User: The target is a bacterial toxin: MIIWDREKNEWLKKERNISFEDIELAILEDRVIDILEHPNREKYLNQKLLIVEIENYAYVAPYVEDEEGNIFLKTIFPSRKYTKKYLRGGKNDK

The starting binder is a nanobody, numbered sequentially along its chain: EVQLVESGGGLVQPGGSLRLSCAASGFTDVILRWAWYRQAPGKGRELVAGIYLGVIVNYADSVKGRFTISRDNAKNTLYLQMNSLRPEDTAVYYCAARVGGRGSLGGFVDYWGQGTLVTVSS

Modelled complex:
Amino acid sequence: MIIWDREKNEWLKKERNISFEDIELAILEDRVIDILEHPNREKYLNQKLLIVEIENYAYVAPYVEDEEGNIFLKTIFPSRKYTKKYLRGGKNDK
Amino acid sequence: EVQLVESGGGLVQPGGSLRLSCAASGFTDVILRWAWYRQAPGKGRELVAGIYLGVIVNYADSVKGRFTISRDNAKNTLYLQMNSLRPEDTAVYYCAARVGGRGSLGGFVDYWGQGTLVTVSS
Repeated sequence: MIIWDREKNEWLKKERNISFEDIELAILEDRVIDILEHPNREKYLNQKLLIVEIENYAYVAPYVEDEEGNIFLKTIFPSRKYTKKYLRGGKNDK
Repeated sequence: EVQLVESGGGLVQPGGSLRLSCAASGFTDVILRWAWYRQAPGKGRELVAGIYLGVIVNYADSVKGRFTISRDNAKNTLYLQMNSLRPEDTAVYYCAARVGGRGSLGGFVDYWGQGTLVTVSS
């Protein structure tokens, strides 16, 4: 199953106007754009990045898989980098 | 190379049951979606049921409560248990997987099986 820290989710709702439920819905609605390895594998071994589209903007949800096979979502943040890369067609040469 | 091979299709009477299997080989990256699709004659291909990230299950409204998707990780096989079959379920059923690309630069790649025919008729 997909799981998360309840207090972190409340913080996300309050501070970023986004929730882990929004990520779950994006997965079900086939709005996952990519899944990447975490760029800092030494510090975040086995952590992956779930890149999702929500209202034509890219959000990143880092996650790990636990021993029972659950997907634990760590946080959510918007990404200008991935929005440009995936949702603007890469037409901006930056 | 990812290969998906379906089996278990056939002719069945309304109200009957079938179990479809999709044997897989060659998965080398994260499986975003491993799913059953179907295509009735003269219609487009539609999602029947899918497992996302190995943990989220989704069903088309038309099959909820009658079909059950499942996965056997040891056998690397996806199943579709189809109960209470109706004539409208007649279609070619396809196994498909959306798998992450190689490296951090890859997108998803979709792999499709050959299809297995299910006919529900008196």

Expert: All structures and outcomes here are computed predictions, untested by experiment.

User: Is the V30E/S104F/F108K mutant a better binder than the starting design?

Expert: No, it's predicted to be poorer. Binder Phe108 lies along target Val32 to Ile35, whereas Lys108 hydrogen-bonds to the target's Asp30 backbone. Binder Glu30 only grazes target Ile35 and Lys48, where valine sat snugly, and binder Phe104 just reaches target Tyr86. Lost hydrophobic contact may be responsible, but the pose also shifts, and no single mutation can be blamed.

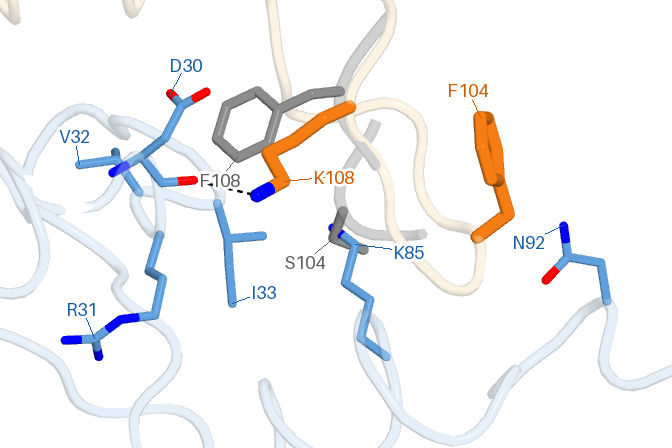
F108K and S104F near target Asp30 to Ile33 and Lys85, with the old binder laid onto the new pose, old side chains gray, new ones orange and target residues blue. Throughout, dashed lines are the polar contacts of just the one model drawn; some don't hold up in repeat predictions, and the text doesn't count them.

User: Is V55M something I'd regret ordering?

Expert: Probably; predicted binding gets much worse. Binder Val55 rests against target Met1 and Ile71. Methionine keeps the first contact but trades the second for target Gly69 and Asn70, suggesting that a long side chain overshoots this hydrophobic spot.

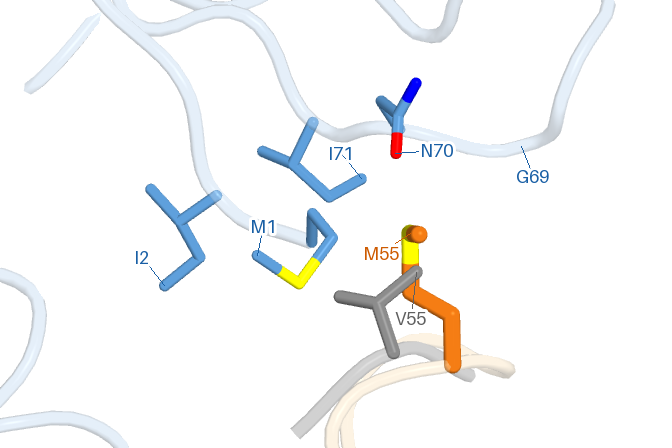
V55M beside target Met1, Gly69, Asn70 and Ile71.

User: What happens to binding with N58K/R102K/F108I?

Expert: It's predicted to improve, so this mutant becomes the parent. Binder Lys58 meets target Leu28 as asparagine did, and binder Lys102 brushes target Ile35, where arginine had no steady partner. Binder Ile108 keeps target Ile33 and Asp34 but gives up Val32 and Ile35. These contacts don't explain the gain or show which mutation supplies it.

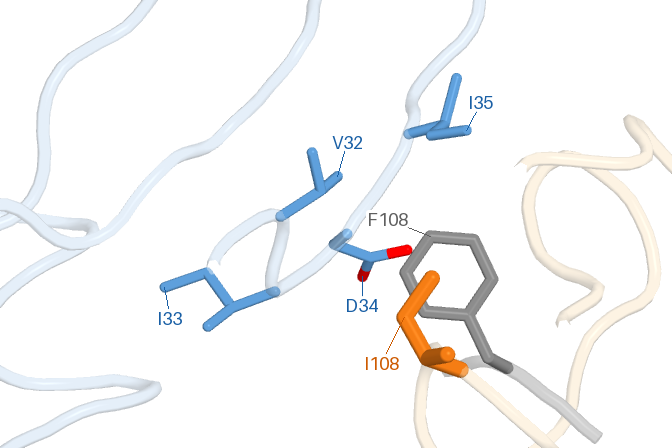
F108I beside target Val32 to Ile35.

User: Does the V57I version bind better than this parent?

Expert: No, they're predicted to be on par, so the parent stays. Neither side chain at binder position 57 steadily touches the target, which probably explains the tolerance.

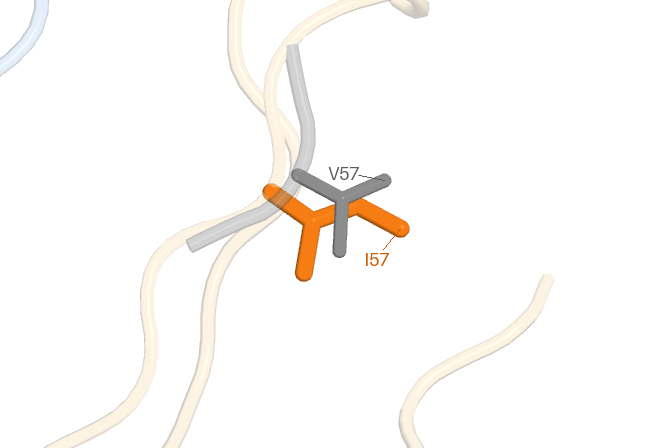
V57I, with no target residue close enough to draw.

User: Would I regret ordering Y52L?

Expert: Probably; modelled binding is far worse. Leucine still meets target Ile27 and Leu28, as binder Tyr52 does, so the contacts alone don't explain it. The broad aromatic ring may cover those side chains in a way leucine cannot.

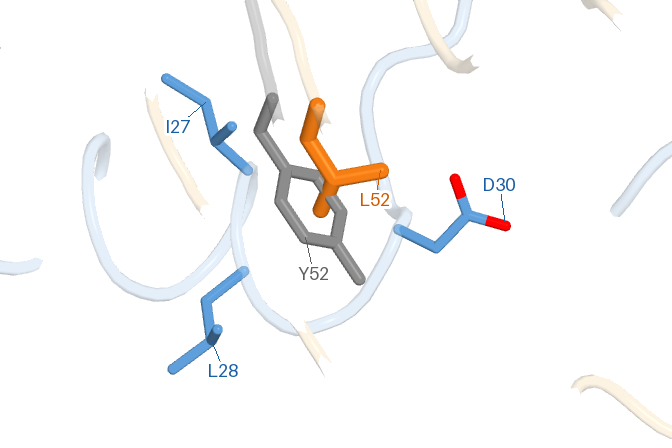
Y52L beside target Ile27, Leu28 and Asp30.

User: What happens when the binder carries G107N?

Expert: Binding is expected to stay level, and the mutation isn't kept. Binder Gly107 skims target Asp34, while asparagine finds no lasting partner. Nearby changes may cancel out: binder Gly103 gains a backbone hydrogen bond to target Asp34 as binder Ile108 loses touch with it.

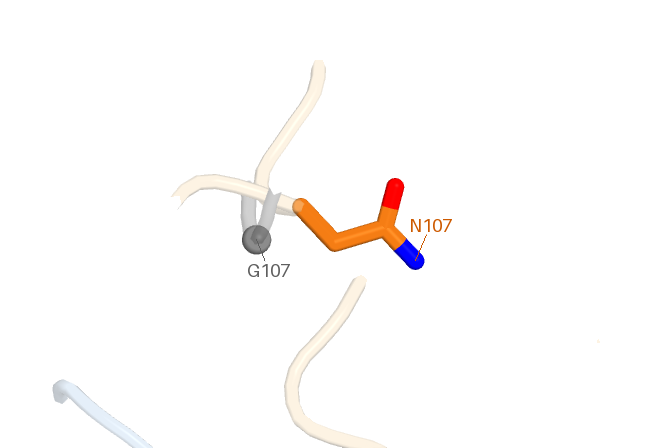
G107N, with the old binder laid onto the new pose and no target residue close enough to draw.

User: Is the I56F mutant a better binder than the parent?

Expert: No, it's predicted to be much poorer. Binder Ile56 sits against target Ile2 and Leu28. Phenylalanine keeps both and adds target Glu24, but its rigid ring may be too bulky to settle well there.

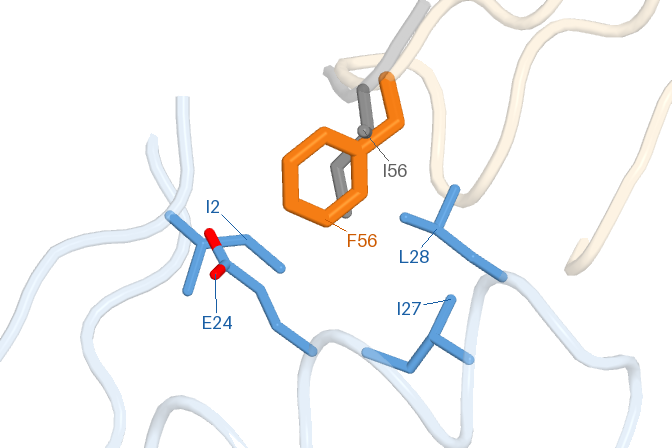
I56F among target Ile2, Glu24, Ile27 and Leu28.

User: Is R33Q an order I'd regret?

Expert: Not really; predicted binding is about unchanged, and the parent stays. Binder Arg33 forms a salt bridge with target Asp30, which neutral glutamine hardly reaches. A new backbone hydrogen bond from binder Gly107 to target Asp34 may compensate.

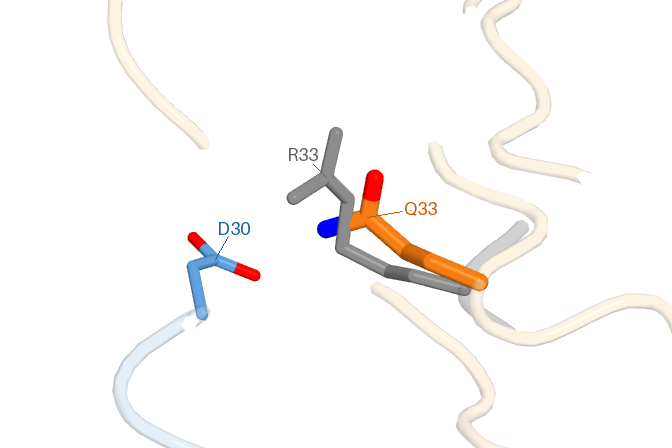
R33Q beside target Asp30.

User: What does Y52P/K102R/G107L do to binding?

Expert: It's predicted to deteriorate sharply. The mutant can't be placed reliably on the target, so its contacts are unknown. Losing binder Tyr52 from target Ile27 and Leu28 is a plausible cause, and proline can distort a backbone, but the other mutations may contribute.

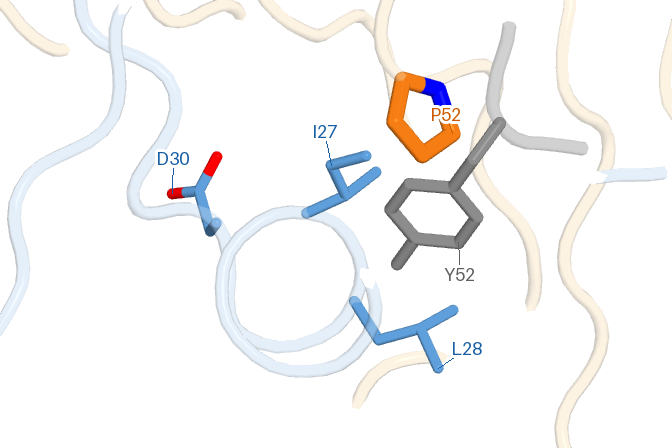
Y52P with target Ile27, Leu28 and Asp30.

User: Does I56L make a better binder than the parent?

Expert: Yes, it's predicted to, and it becomes the new parent. Binder Leu56 keeps isoleucine's contacts with target Ile2 and Leu28 and also reaches Ile27. The two side chains are the same size, so leucine's branching probably fits this helix better.

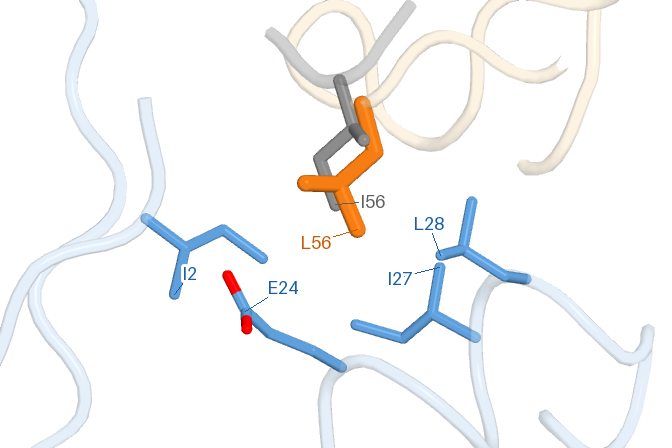
I56L among target Ile2, Glu24, Ile27 and Leu28.

User: Would I regret ordering L32M/G103Y/I108V?

Expert: Probably; computed binding gets worse. Binder Met32 adds target Asp34 to leucine's partners, Val32 and Ile35. However, binder Tyr103 loses glycine's backbone hydrogen bond to target Asp34 and only grazes Lys85, while the shorter binder Val108 loosens contact with target Ile33. Either loss could matter, and neither mutation is tested alone.

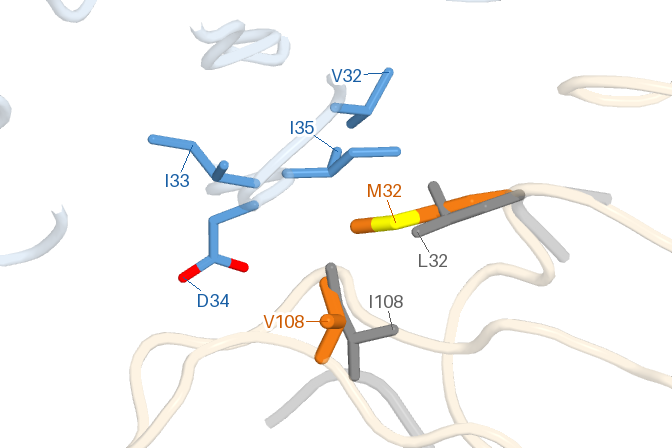
L32M and I108V beside target Val32 to Ile35.

User: How does binding respond to I108R?

Expert: It's predicted to stay level, so the parent keeps isoleucine. Binder Arg108 preserves the contact with target Ile33 and hydrogen-bonds to the target backbone at Asp30 and Val32. The cost of taking a charged group out of water may offset those bonds.

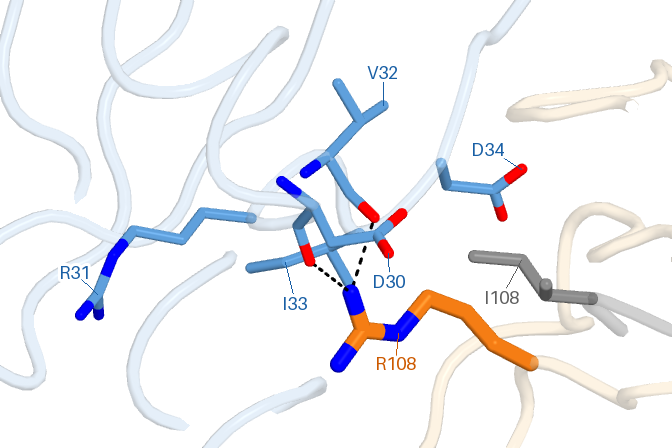
I108R beside target Asp30 to Asp34.

User: Is the V55T version a better binder than the parent?

Expert: No, they're modelled as on par, and valine stays. Binder Val55 touches target Met1, Ile2 and Ile71. Threonine keeps only Met1 but hydrogen-bonds to its backbone. That bond and a valine-like shape may make up for the lost hydrophobic contact.

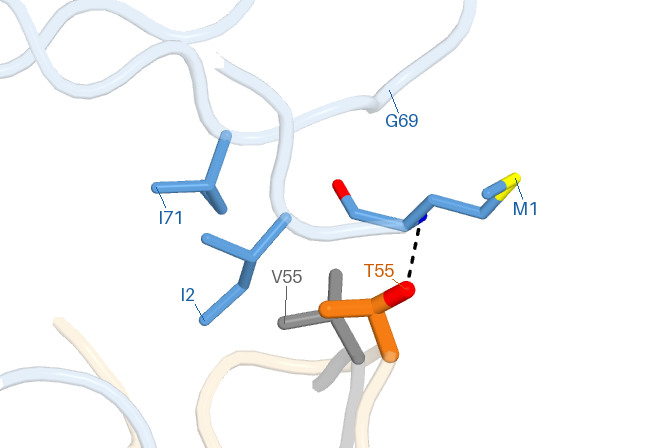
V55T beside target Met1, Ile2, Gly69 and Ile71.

User: Is G100L something I'd regret, binding-wise?

Expert: No, it improves predicted binding and becomes the parent. Binder Gly100 has no steady contact, whereas leucine lies against Asp34 and Ile35 on a target strand, probably burying more nonpolar surface. Binder Arg33 also settles against target Asp30.

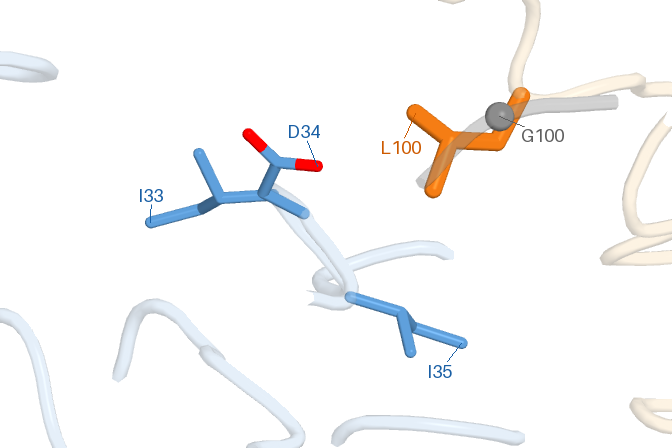
G100L beside target Ile33, Asp34 and Ile35.

User: What happens to binding with L32Y/Y52M/V55F?

Expert: It's expected to deteriorate greatly. Binder Leu32 touches only target Val32, while tyrosine adds hydrogen bonds to the target backbone at Ile27 and Asp30 to Val32. Yet binder Met52 scarcely reaches target Ile27 and Leu28, binder Phe55 loses target Met1, and binder Lys58 leaves target Leu28. These losses may outweigh the new bonds, though the mutations' effects can't be separated.

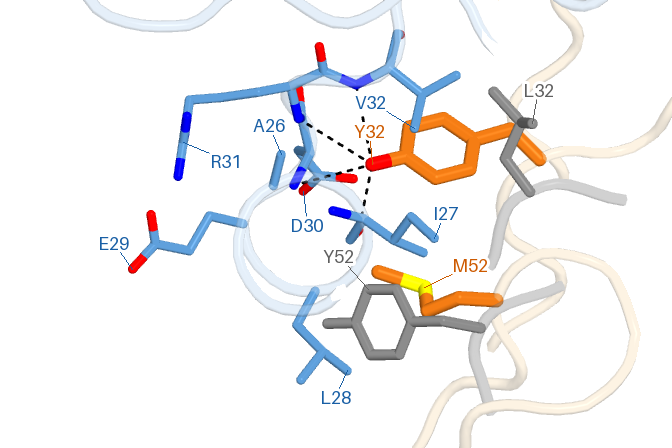
L32Y and Y52M beside target Ala26 to Val32.

User: Does the Y52V mutant bind better than the parent?

Expert: No, it's predicted to be far poorer. Binder Tyr52 spans target Ile27 and Leu28, but valine reaches only Ile27, and binder Lys58 also loses target Leu28. As with leucine, a smaller aliphatic side chain seems unable to replace the ring.

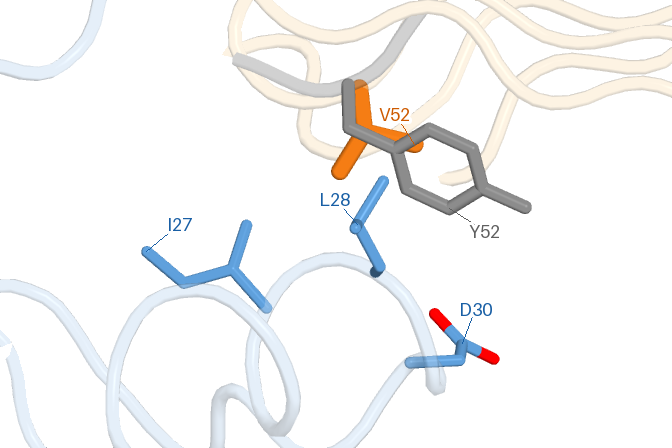
Y52V beside target Ile27, Leu28 and Asp30.

User: Which design is best overall?

Expert: The one carrying I56L/N58K/G100L/R102K/F108I, which is predicted to bind far better than the start: EVQLVESGGGLVQPGGSLRLSCAASGFTDVILRWAWYRQAPGKGRELVAGIYLGVLVKYADSVKGRFTISRDNAKNTLYLQMNSLRPEDTAVYYCAARVLGKGSLGGIVDYWGQGTLVTVSS

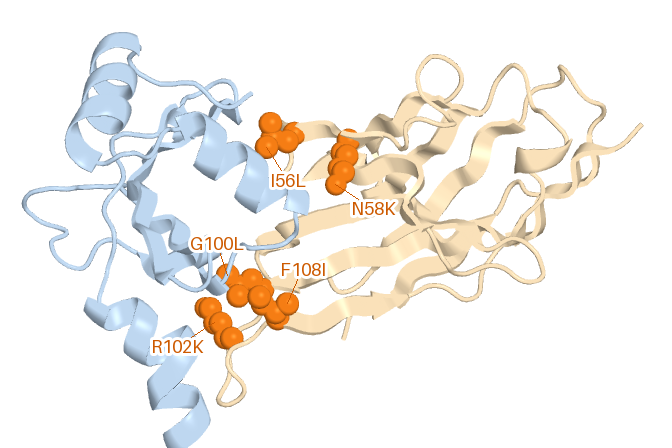
The final complex, with the target pale blue, the binder pale orange and side chains that differ from the start as orange spheres.

User: What does this target want from a binder?

Expert: The predictions favor closely fitted hydrophobic contact in two areas. Around target Ile27, Leu28 and the N-terminus, the binder's CDR2 loop does best with tyrosine at 52, leucine at 56 and a compact valine or threonine at 55. Along target Val32 to Ile35, binder Leu32 supplies contact, and Leu100 in CDR3 improves predicted binding.

Binder Lys58, Lys102 and Ile108 are supported only as a set. Polar contacts look more negotiable: losing the binder's Arg33 salt bridge or adding hydrogen bonds through Arg108 changes little. The predictions argue against replacing binder Tyr52 with aliphatic residues, lengthening position 55 to methionine or putting phenylalanine at 56.